# Reshaping a nanobody against a DUF1659 protein

A tyrosine on a strand of the target, a DUF1659 domain-containing protein from Bacillaceae, offers a binder both an aromatic ring and a hydroxyl group. The site also includes lysines, a polar loop and a largely hydrophobic helix face.

Target sequence: MANQVLLDSQLRLMYEAGVDEKGETIFKSKNYNNVKITSTADELLQVAQAIASLQTQTLATVERNNSNQLLA

Starting nanobody: DVQLVESGGGLVQPGGSLRLSCVASGFTVSDYLVGWVRQAPGKGLEWVSEIFGGDVTFYADSVKGRFAISRDNAKNTLYLQMNRLKPEDTAVYYCARGEDPDGEFEYAGQGTQVTVSS

Predicted starting complex, target first:
């Protein structure tokens, strides 16, 4: 049986940053690296919301990108 | 009034350690995302580390494993423990709050100089 071990996480915030020449939404991302890996989704969402509360741009999505090691 | 006052900088040899302190006033440090940025001579600001809530922490790749961010809520104080210092770590270190999507900060202190030189 293979096992999976979380090695690292990145928190990514996606903001709506206007509309391009073709009328499509422009997104900007902000990445936070080397997140403490025991952080929960609730805690990371609270961080994202705290950051977003200081902005006029709309927070569209909050992502957690994980790097995992596969073990036998 | 929001104020952030850094201290603890100095001259240190490569491989040495320093602990920076940042005393916050005008807000409760545990309620905000707060952290450290640095500016090396002739360079732009570089994000170093931030902490939110109980113990959610973030680090730049360049300092991961060498620096540790922490805080003491009773003293409303933020710390940065810097170990295995390198000449590349030479910079003015600022304590900061209110990071926007462009990486600028609403509040920052006056800075404390860290010089790593043999």
């Amino acid at each position: 049986m293979a096992n999976q071990v979380l090695l690292d996480s990145q928190l990514r915030l996606m903001y709506e940053a206007g509309v391009d020449e073709k009328g499509e939404t422009i997104f900007k991302s902000k990445n936070y690296n080397n997140v403490k890996i025991t952080s929960t989704a609730d805690e990371l969402l609270q961080v994202a919301q705290a950051i977003a509360s200081l902005q006029t741009q709309t927070l569209a999505t909050v992502e957690r990108n994980n790097s995992n090691q596969l073990l036998a | 009034d929001v104020q952030l006052v850094e201290s603890g900088g100095g001259l240190v040899q490569p491989g040495g350690s320093l602990r920076l302190s940042c005393v916050a006033s005008g807000f409760t440090v545990s309620d905000y995302l707060v952290g450290w940025v640095r500016q090396a001579p002739g360079k732009g600001l570089e994000w170093v580390s931030e902490i939110f809530g109980g113990d959610v922490t973030f680090y730049a790749d360049s300092v991961k494993g060498r620096f540790a961010i922490s805080r003491d809520n009773a003293k409303n104080t933020l710390y940065l423990q810097m170990n295995r210092l390198k000449p590349e770590d030479t910079a003015v270190y600022y304590c900061a709050r209110g990071e926007d999507p462009d990486g600028e900060f609403e509040y920052a202190g006056q800075g404390t100089q860290v010089t790593v030189s043999s």

All structures and binding effects here are computed predictions, not laboratory findings. Numbering is sequential along each chain, not by an antibody scheme, and residues are the nanobody's unless marked as the target's. Each design adds swaps to the reference, the best sequence so far.

## Tyr59→His + Asp100→Leu

Tyr59 hydrogen-bonds through its backbone to target Asn33 and Asn34, while Asp100 grazes target Gln55. The prediction is essentially unchanged, so the starting nanobody remains the reference. His59 keeps the backbone bonds, and Leu100 finds no steady partner. Nearby packing gains may offset the loss of Glu99's salt bridge to target Lys30.

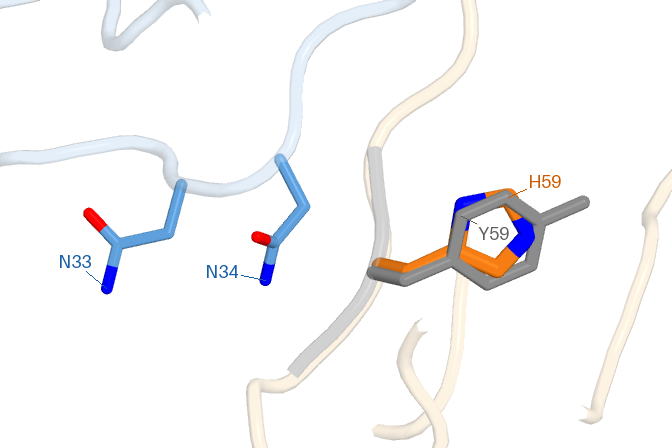
Tyr59→His beside target Asn33 and Asn34, with the old side chain gray, the new one orange and target residues blue. These views use one predicted model apiece and draw its polar contacts as dashes; only those that persist from model to model count as bonds in the text.

## Asp55→Gly + Gly103→Ala

Asp55 forms a salt bridge with target Lys36 but lies near the like-charged target Glu43. Gly103 brushes target Lys30. This design comes out far behind in the prediction, with no reliable pose. Glycine may loosen the loop, or alanine may crowd its neighbours.

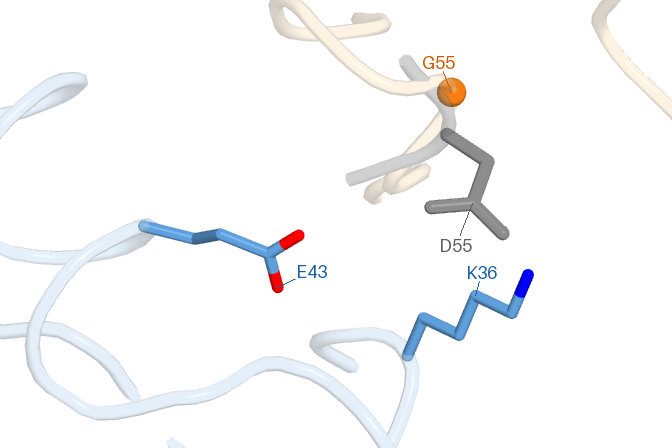
Asp55→Gly laid onto the reference pose, near target Lys36 and Glu43.

## Phe52→Tyr + Gly54→Ser + Phe58→Met

Phe52 rests on target Gln46, Val47 and Ala50 in the helix, and Phe58 on target Leu11, Tyr32, Val35 and Val47. Gly54 has no steady contact. The design is predicted to bind better and becomes the reference.

Tyr52 keeps the helix contacts, Ser54 hydrogen-bonds to target Glu43, and Met58 gives up only target Leu11. Trp47 also reaches target Tyr32, and Asp61 bonds to target Asn33. The added hydrogen bonds plausibly help, though no single swap can be credited.

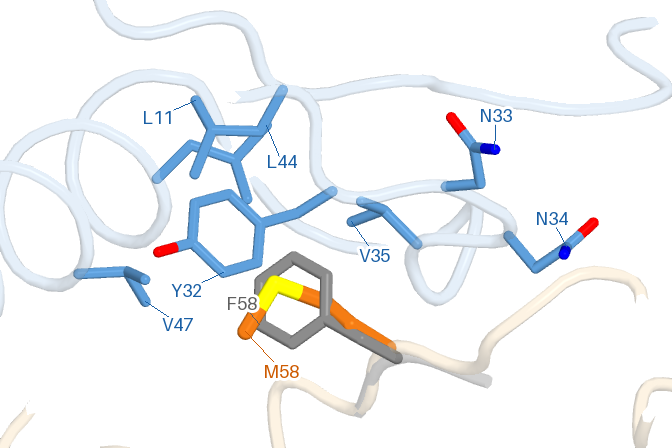
Phe58→Met among target Leu11, Tyr32, Val35 and Val47.

## Ser54→Gly + Met58→Phe + Pro101→Ile

Ser54 bonds to target Glu43, Met58 touches target Tyr32, Val35 and Val47, and Pro101 meets target Tyr15 and Gln55. The predicted result is a tie, and the reference stays. The bond from position 54 disappears, while Phe58 regains target Leu11. Ile101 contacts target Tyr15 and Lys28 and makes a backbone bond to target Gln55. Gains and losses may cancel.

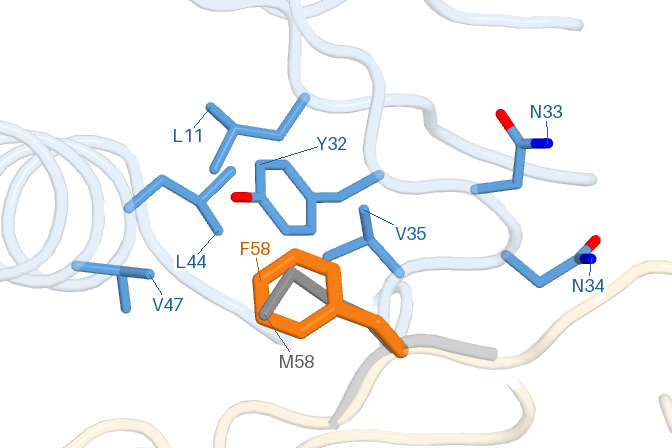
Met58→Phe among target Leu11, Tyr32, Val35 and Val47.

## Asp31→Lys + Tyr32→His + Asp100→Phe

The nanobody's Asp31 and Tyr32 make no lasting contact, and Asp100 only skims target Gln55. Together the swaps are predicted to stabilize the complex, and all are carried forward.

Phe100 now lies against target Leu54, while Lys31 and His32 remain unengaged. Covering that leucine may outweigh the losses, which include Ser54's hydrogen bond and Asp102's salt bridge to target Lys28. Leucine at 100 found no such contact, so shape may matter, as may the changed overall charge.

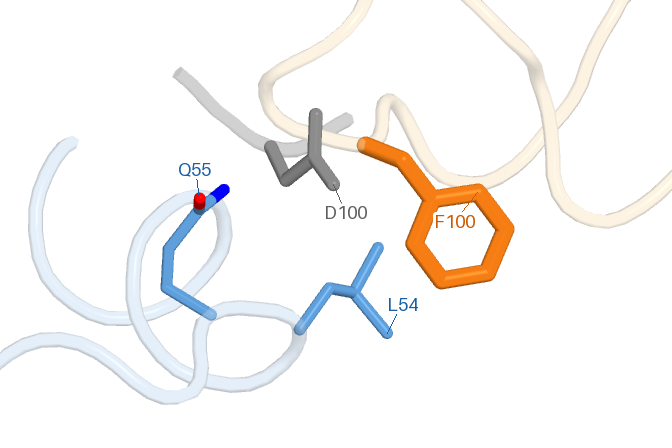
Asp100→Phe beside target Leu54 and Gln55.

## Tyr52→Leu + Asp55→Glu + Tyr59→Pro

Tyr52 covers the target helix, Asp55 now scarcely reaches target Lys36, and Tyr59 pairs with the backbone of target Asn33. Predicted binding is far worse, and no dependable pose emerges. Proline lacks an amide hydrogen and could disrupt that pairing, though losing the ring at 52 is also suspect.

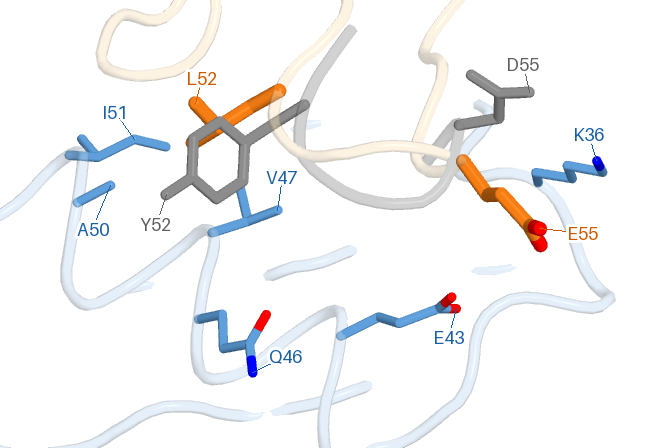
Tyr52→Leu + Asp55→Glu near target Lys36, Glu43, Gln46, Val47 and Ala50.

## Thr57→Ile + Gly98→Asp + Glu106→Gln

Thr57 pairs backbone to backbone with target Lys36, while Gly98 and Glu106 lightly touch target Leu54. The swaps are predicted to destabilize the complex severely. Ile57 keeps the pairing and Gln106 loses contact, but the pose shifts. Asp98 bonds to target Lys30 and Tyr32 as Glu99 loses its salt bridge, suggesting that the neighbouring acids compete.

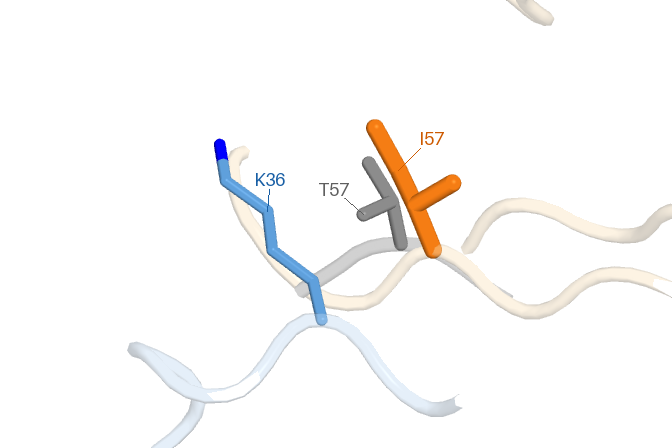
Thr57→Ile beside target Lys36.

## Asp55→Gln + Pro101→Leu

Asp55 has only marginal contact with target Lys36, and Pro101 leans on target Gln55. This design comes out ahead in the prediction and is the new reference.

The nanobody's Gln55 hydrogen-bonds to target Thr38 and Glu43, and Ser54 regains its bond to that glutamate. Leu101 touches target Tyr15, Gln55 and Gln57, adding a backbone bond to target Gln55. A neutral amide probably suits the acidic neighbour better than aspartate does, although leucine's broader packing could matter as much.

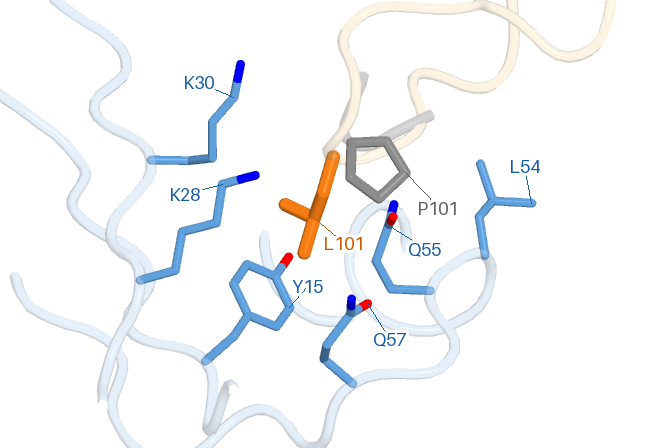
Pro101→Leu among target Tyr15, Gln55 and Gln57.

## Tyr52→Phe + Gln55→Asp + Leu101→Pro

Tyr52 sits on the target helix, Gln55 bonds to target Thr38 and Glu43, and Leu101 spans target Tyr15, Gln55 and Gln57. Restoring the starting residues is predicted to worsen binding. Phe52 keeps the same contacts, so the likelier causes are Asp55, left with a backbone bond to target Lys36, and Pro101, which loses target Gln57 and its backbone bond.

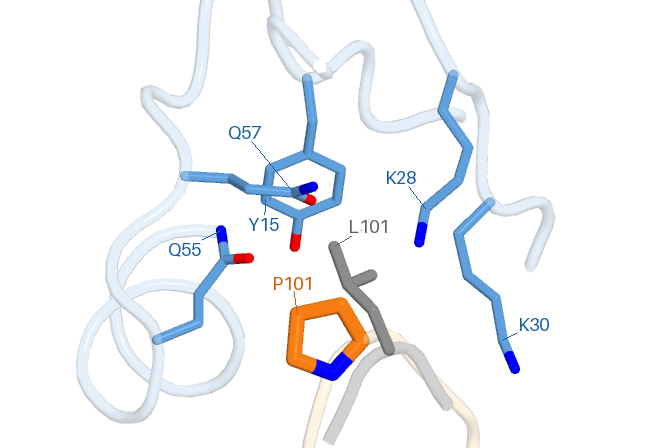
Leu101→Pro among target Tyr15, Gln55 and Gln57.

## Tyr59→Trp + Glu99→Ser

Tyr59's backbone holds target Asn33 and Asn34. Glu99 forms a salt bridge with target Lys30 and hydrogen bonds with target Tyr32 and Gln55. The prediction puts this design far behind. Trp59 preserves the backbone bonds, whereas Ser99 merely touches target Ile51, and Phe100 leaves target Leu54. Losing glutamate's polar network is the likely cost.

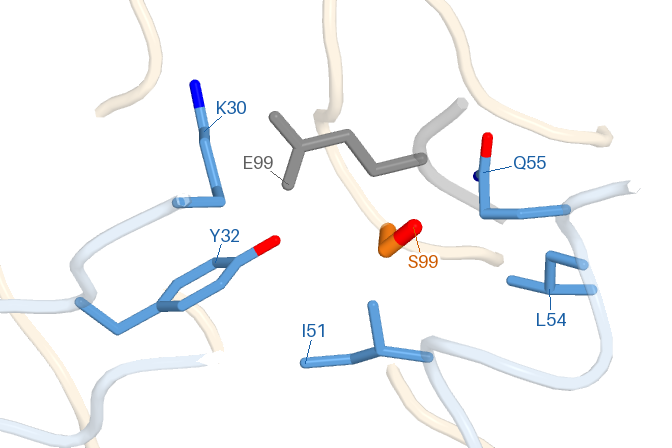
Glu99→Ser near target Lys30, Tyr32, Ile51 and Gln55.

## Leu33→Met + Met58→Ser + Glu99→Ile

Leu33 contacts target Val47 and Ile51, Met58 meets target Tyr32 and Val35, and Glu99 pairs with target Lys30. The design is predicted to bind much worse and cannot be placed with confidence. Serine probably leaves hydrophobic surface uncovered, and isoleucine cannot form a salt bridge.

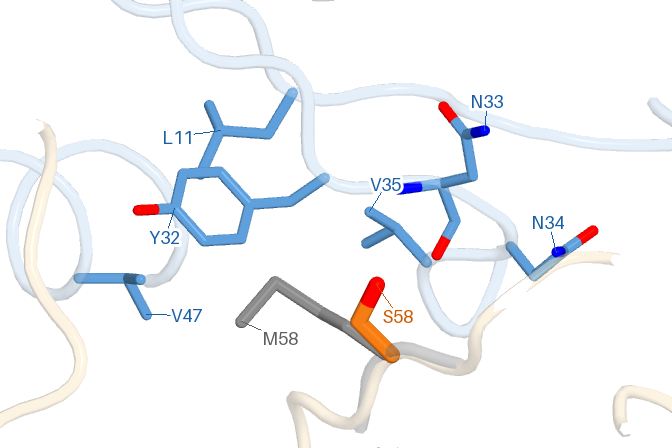
Met58→Ser laid onto the reference pose, near target Tyr32 and Val35.

## Tyr52→Phe + Gln55→Leu + Tyr59→Trp

Tyr52 lies along the target helix, Gln55 engages target Thr38 and Glu43, and Tyr59 follows the target loop. Strong destabilization is predicted, with no trustworthy pose. Leucine cannot reproduce glutamine's side-chain hydrogen bonds, a plausible cause, though the aromatic swaps may contribute.

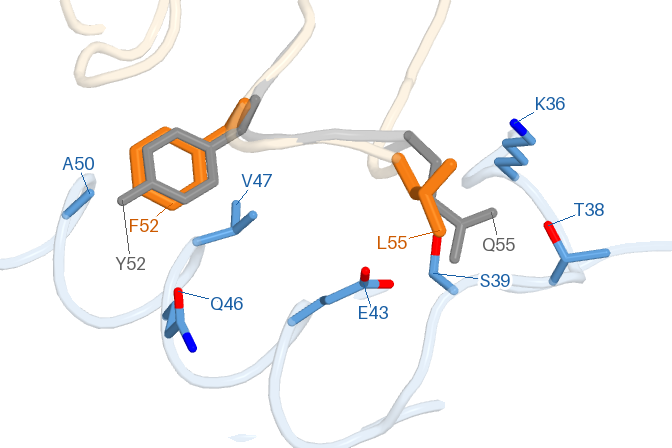
Gln55→Leu + Tyr52→Phe near target Thr38, Glu43, Gln46 and Val47.

## Leu33→Phe + Gln55→Asp + Met58→Phe

Leu33 touches target Val47 and Ile51, Gln55 bonds to target Thr38 and Glu43, and Met58 adjoins target Tyr32 and Val35. This combination falls far behind in the prediction, its pose uncertain. The added rings may crowd the interface while aspartate returns negative charge beside target Glu43.

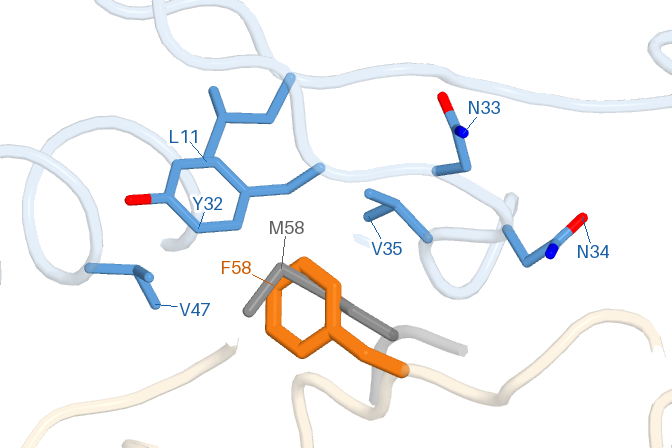
Met58→Phe near target Leu11, Tyr32, Val35 and Val47.

## Gln55→Tyr + Thr57→Trp + Met58→Leu

The old residues meet target Thr38 and Glu43 (Gln55), target Lys36 (Thr57), and target Tyr32 and Val35 (Met58). Much worse binding is predicted, without a settled pose. No contacts are available to explain it, but bulky rings may obstruct the approach to the target loop.

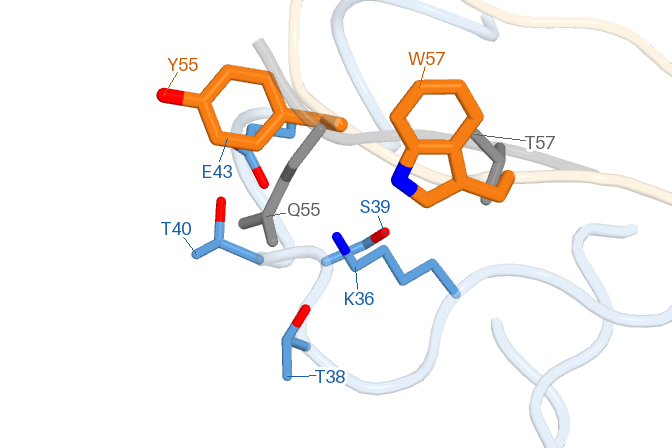
Gln55→Tyr + Thr57→Trp laid onto the reference pose, near target Lys36, Thr38 and Glu43.

## Gln55→Asp + Met58→Phe

Gln55 links target Thr38 and Glu43, and Met58 rests against target Tyr32 and Val35. The pair is predicted to destabilize the complex greatly. Asp55 just grazes target Lys36. Phe58 adds target Leu11 and Val47, but Trp47 loses target Tyr32 and Tyr52 loses target Gln46. The ring's extra packing apparently cannot repay these losses and the missing hydrogen bonds.

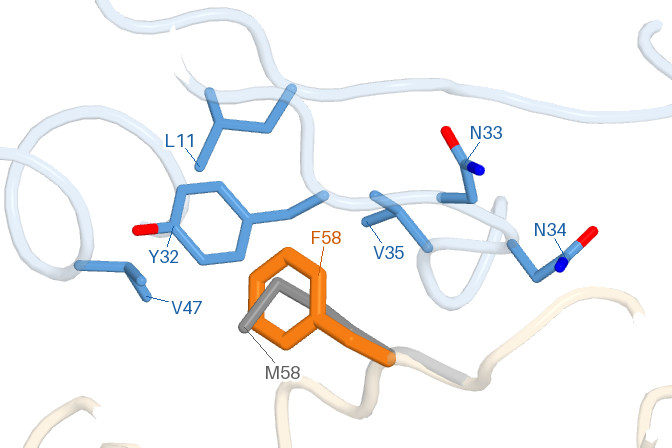
Met58→Phe with target Leu11, Tyr32, Val35 and Val47.

## Leu33→Val + Thr57→Leu + Glu99→Trp

Leu33 contacts the target helix, Thr57 pairs with target Lys36, and Glu99 bonds to target Lys30, Tyr32 and Gln55. The design lands far behind in the prediction and lacks a credible pose. Tryptophan removes the charge at 99, a likely liability, and valine may be too short to reach the helix.

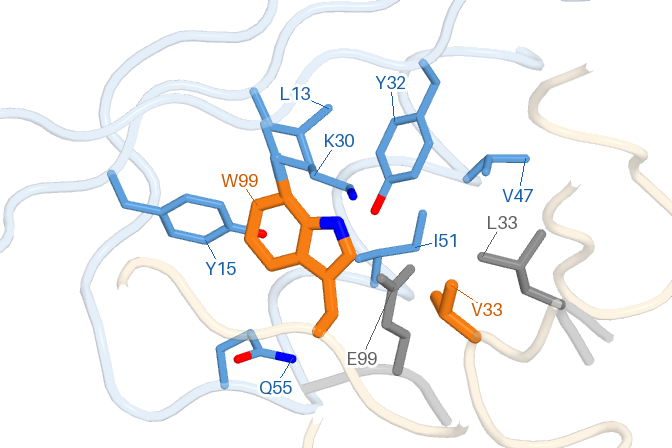
Glu99→Trp + Leu33→Val near target Lys30, Tyr32, Val47 and Ile51.

## The final design

The best design carries Asp31→Lys + Tyr32→His + Phe52→Tyr + Gly54→Ser + Asp55→Gln + Phe58→Met + Asp100→Phe + Pro101→Leu. It is predicted to bind far better than the starting nanobody, with a confidently modelled interface.

Final sequence: DVQLVESGGGLVQPGGSLRLSCVASGFTVSKHLVGWVRQAPGKGLEWVSEIYGSQVTMYADSVKGRFAISRDNAKNTLYLQMNRLKPEDTAVYYCARGEFLDGEFEYAGQGTQVTVSS

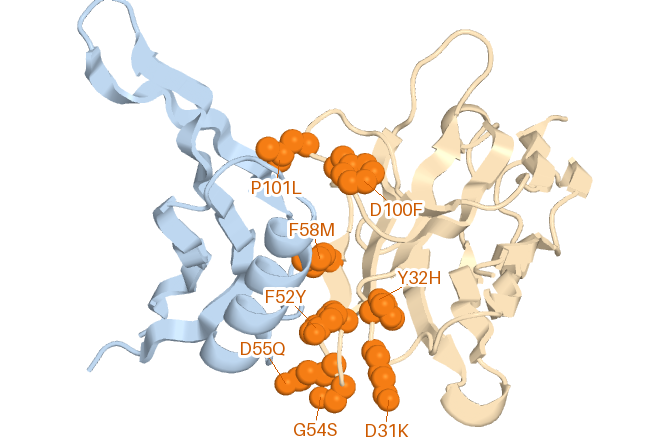
The final complex, with the target pale blue, the nanobody pale orange and side chains that differ from the start as orange spheres.

## What this target wants

The predictions favor hydrophobic cover for the target helix, supplied by Leu33, Tyr52, Val56 and Phe100, with flexible Met58 against target Tyr32 and Leu101 against target Tyr15. Along the target loop, they favor intact backbone pairing at positions 57 and 59, supported by hydrogen bonds from Asp61 and Lys64. They also favor neutral hydrogen-bond donors at 54 and 55 facing target Glu43, and glutamate at 99 facing target Lys30 and Tyr32.

Designs that replace Gln55 or Glu99, add an acid at 98, put proline at 59, or alter Leu33 or Thr57 all fare worse in the predictions. Because every swap comes with others, these cautions describe combinations more securely than individual residues.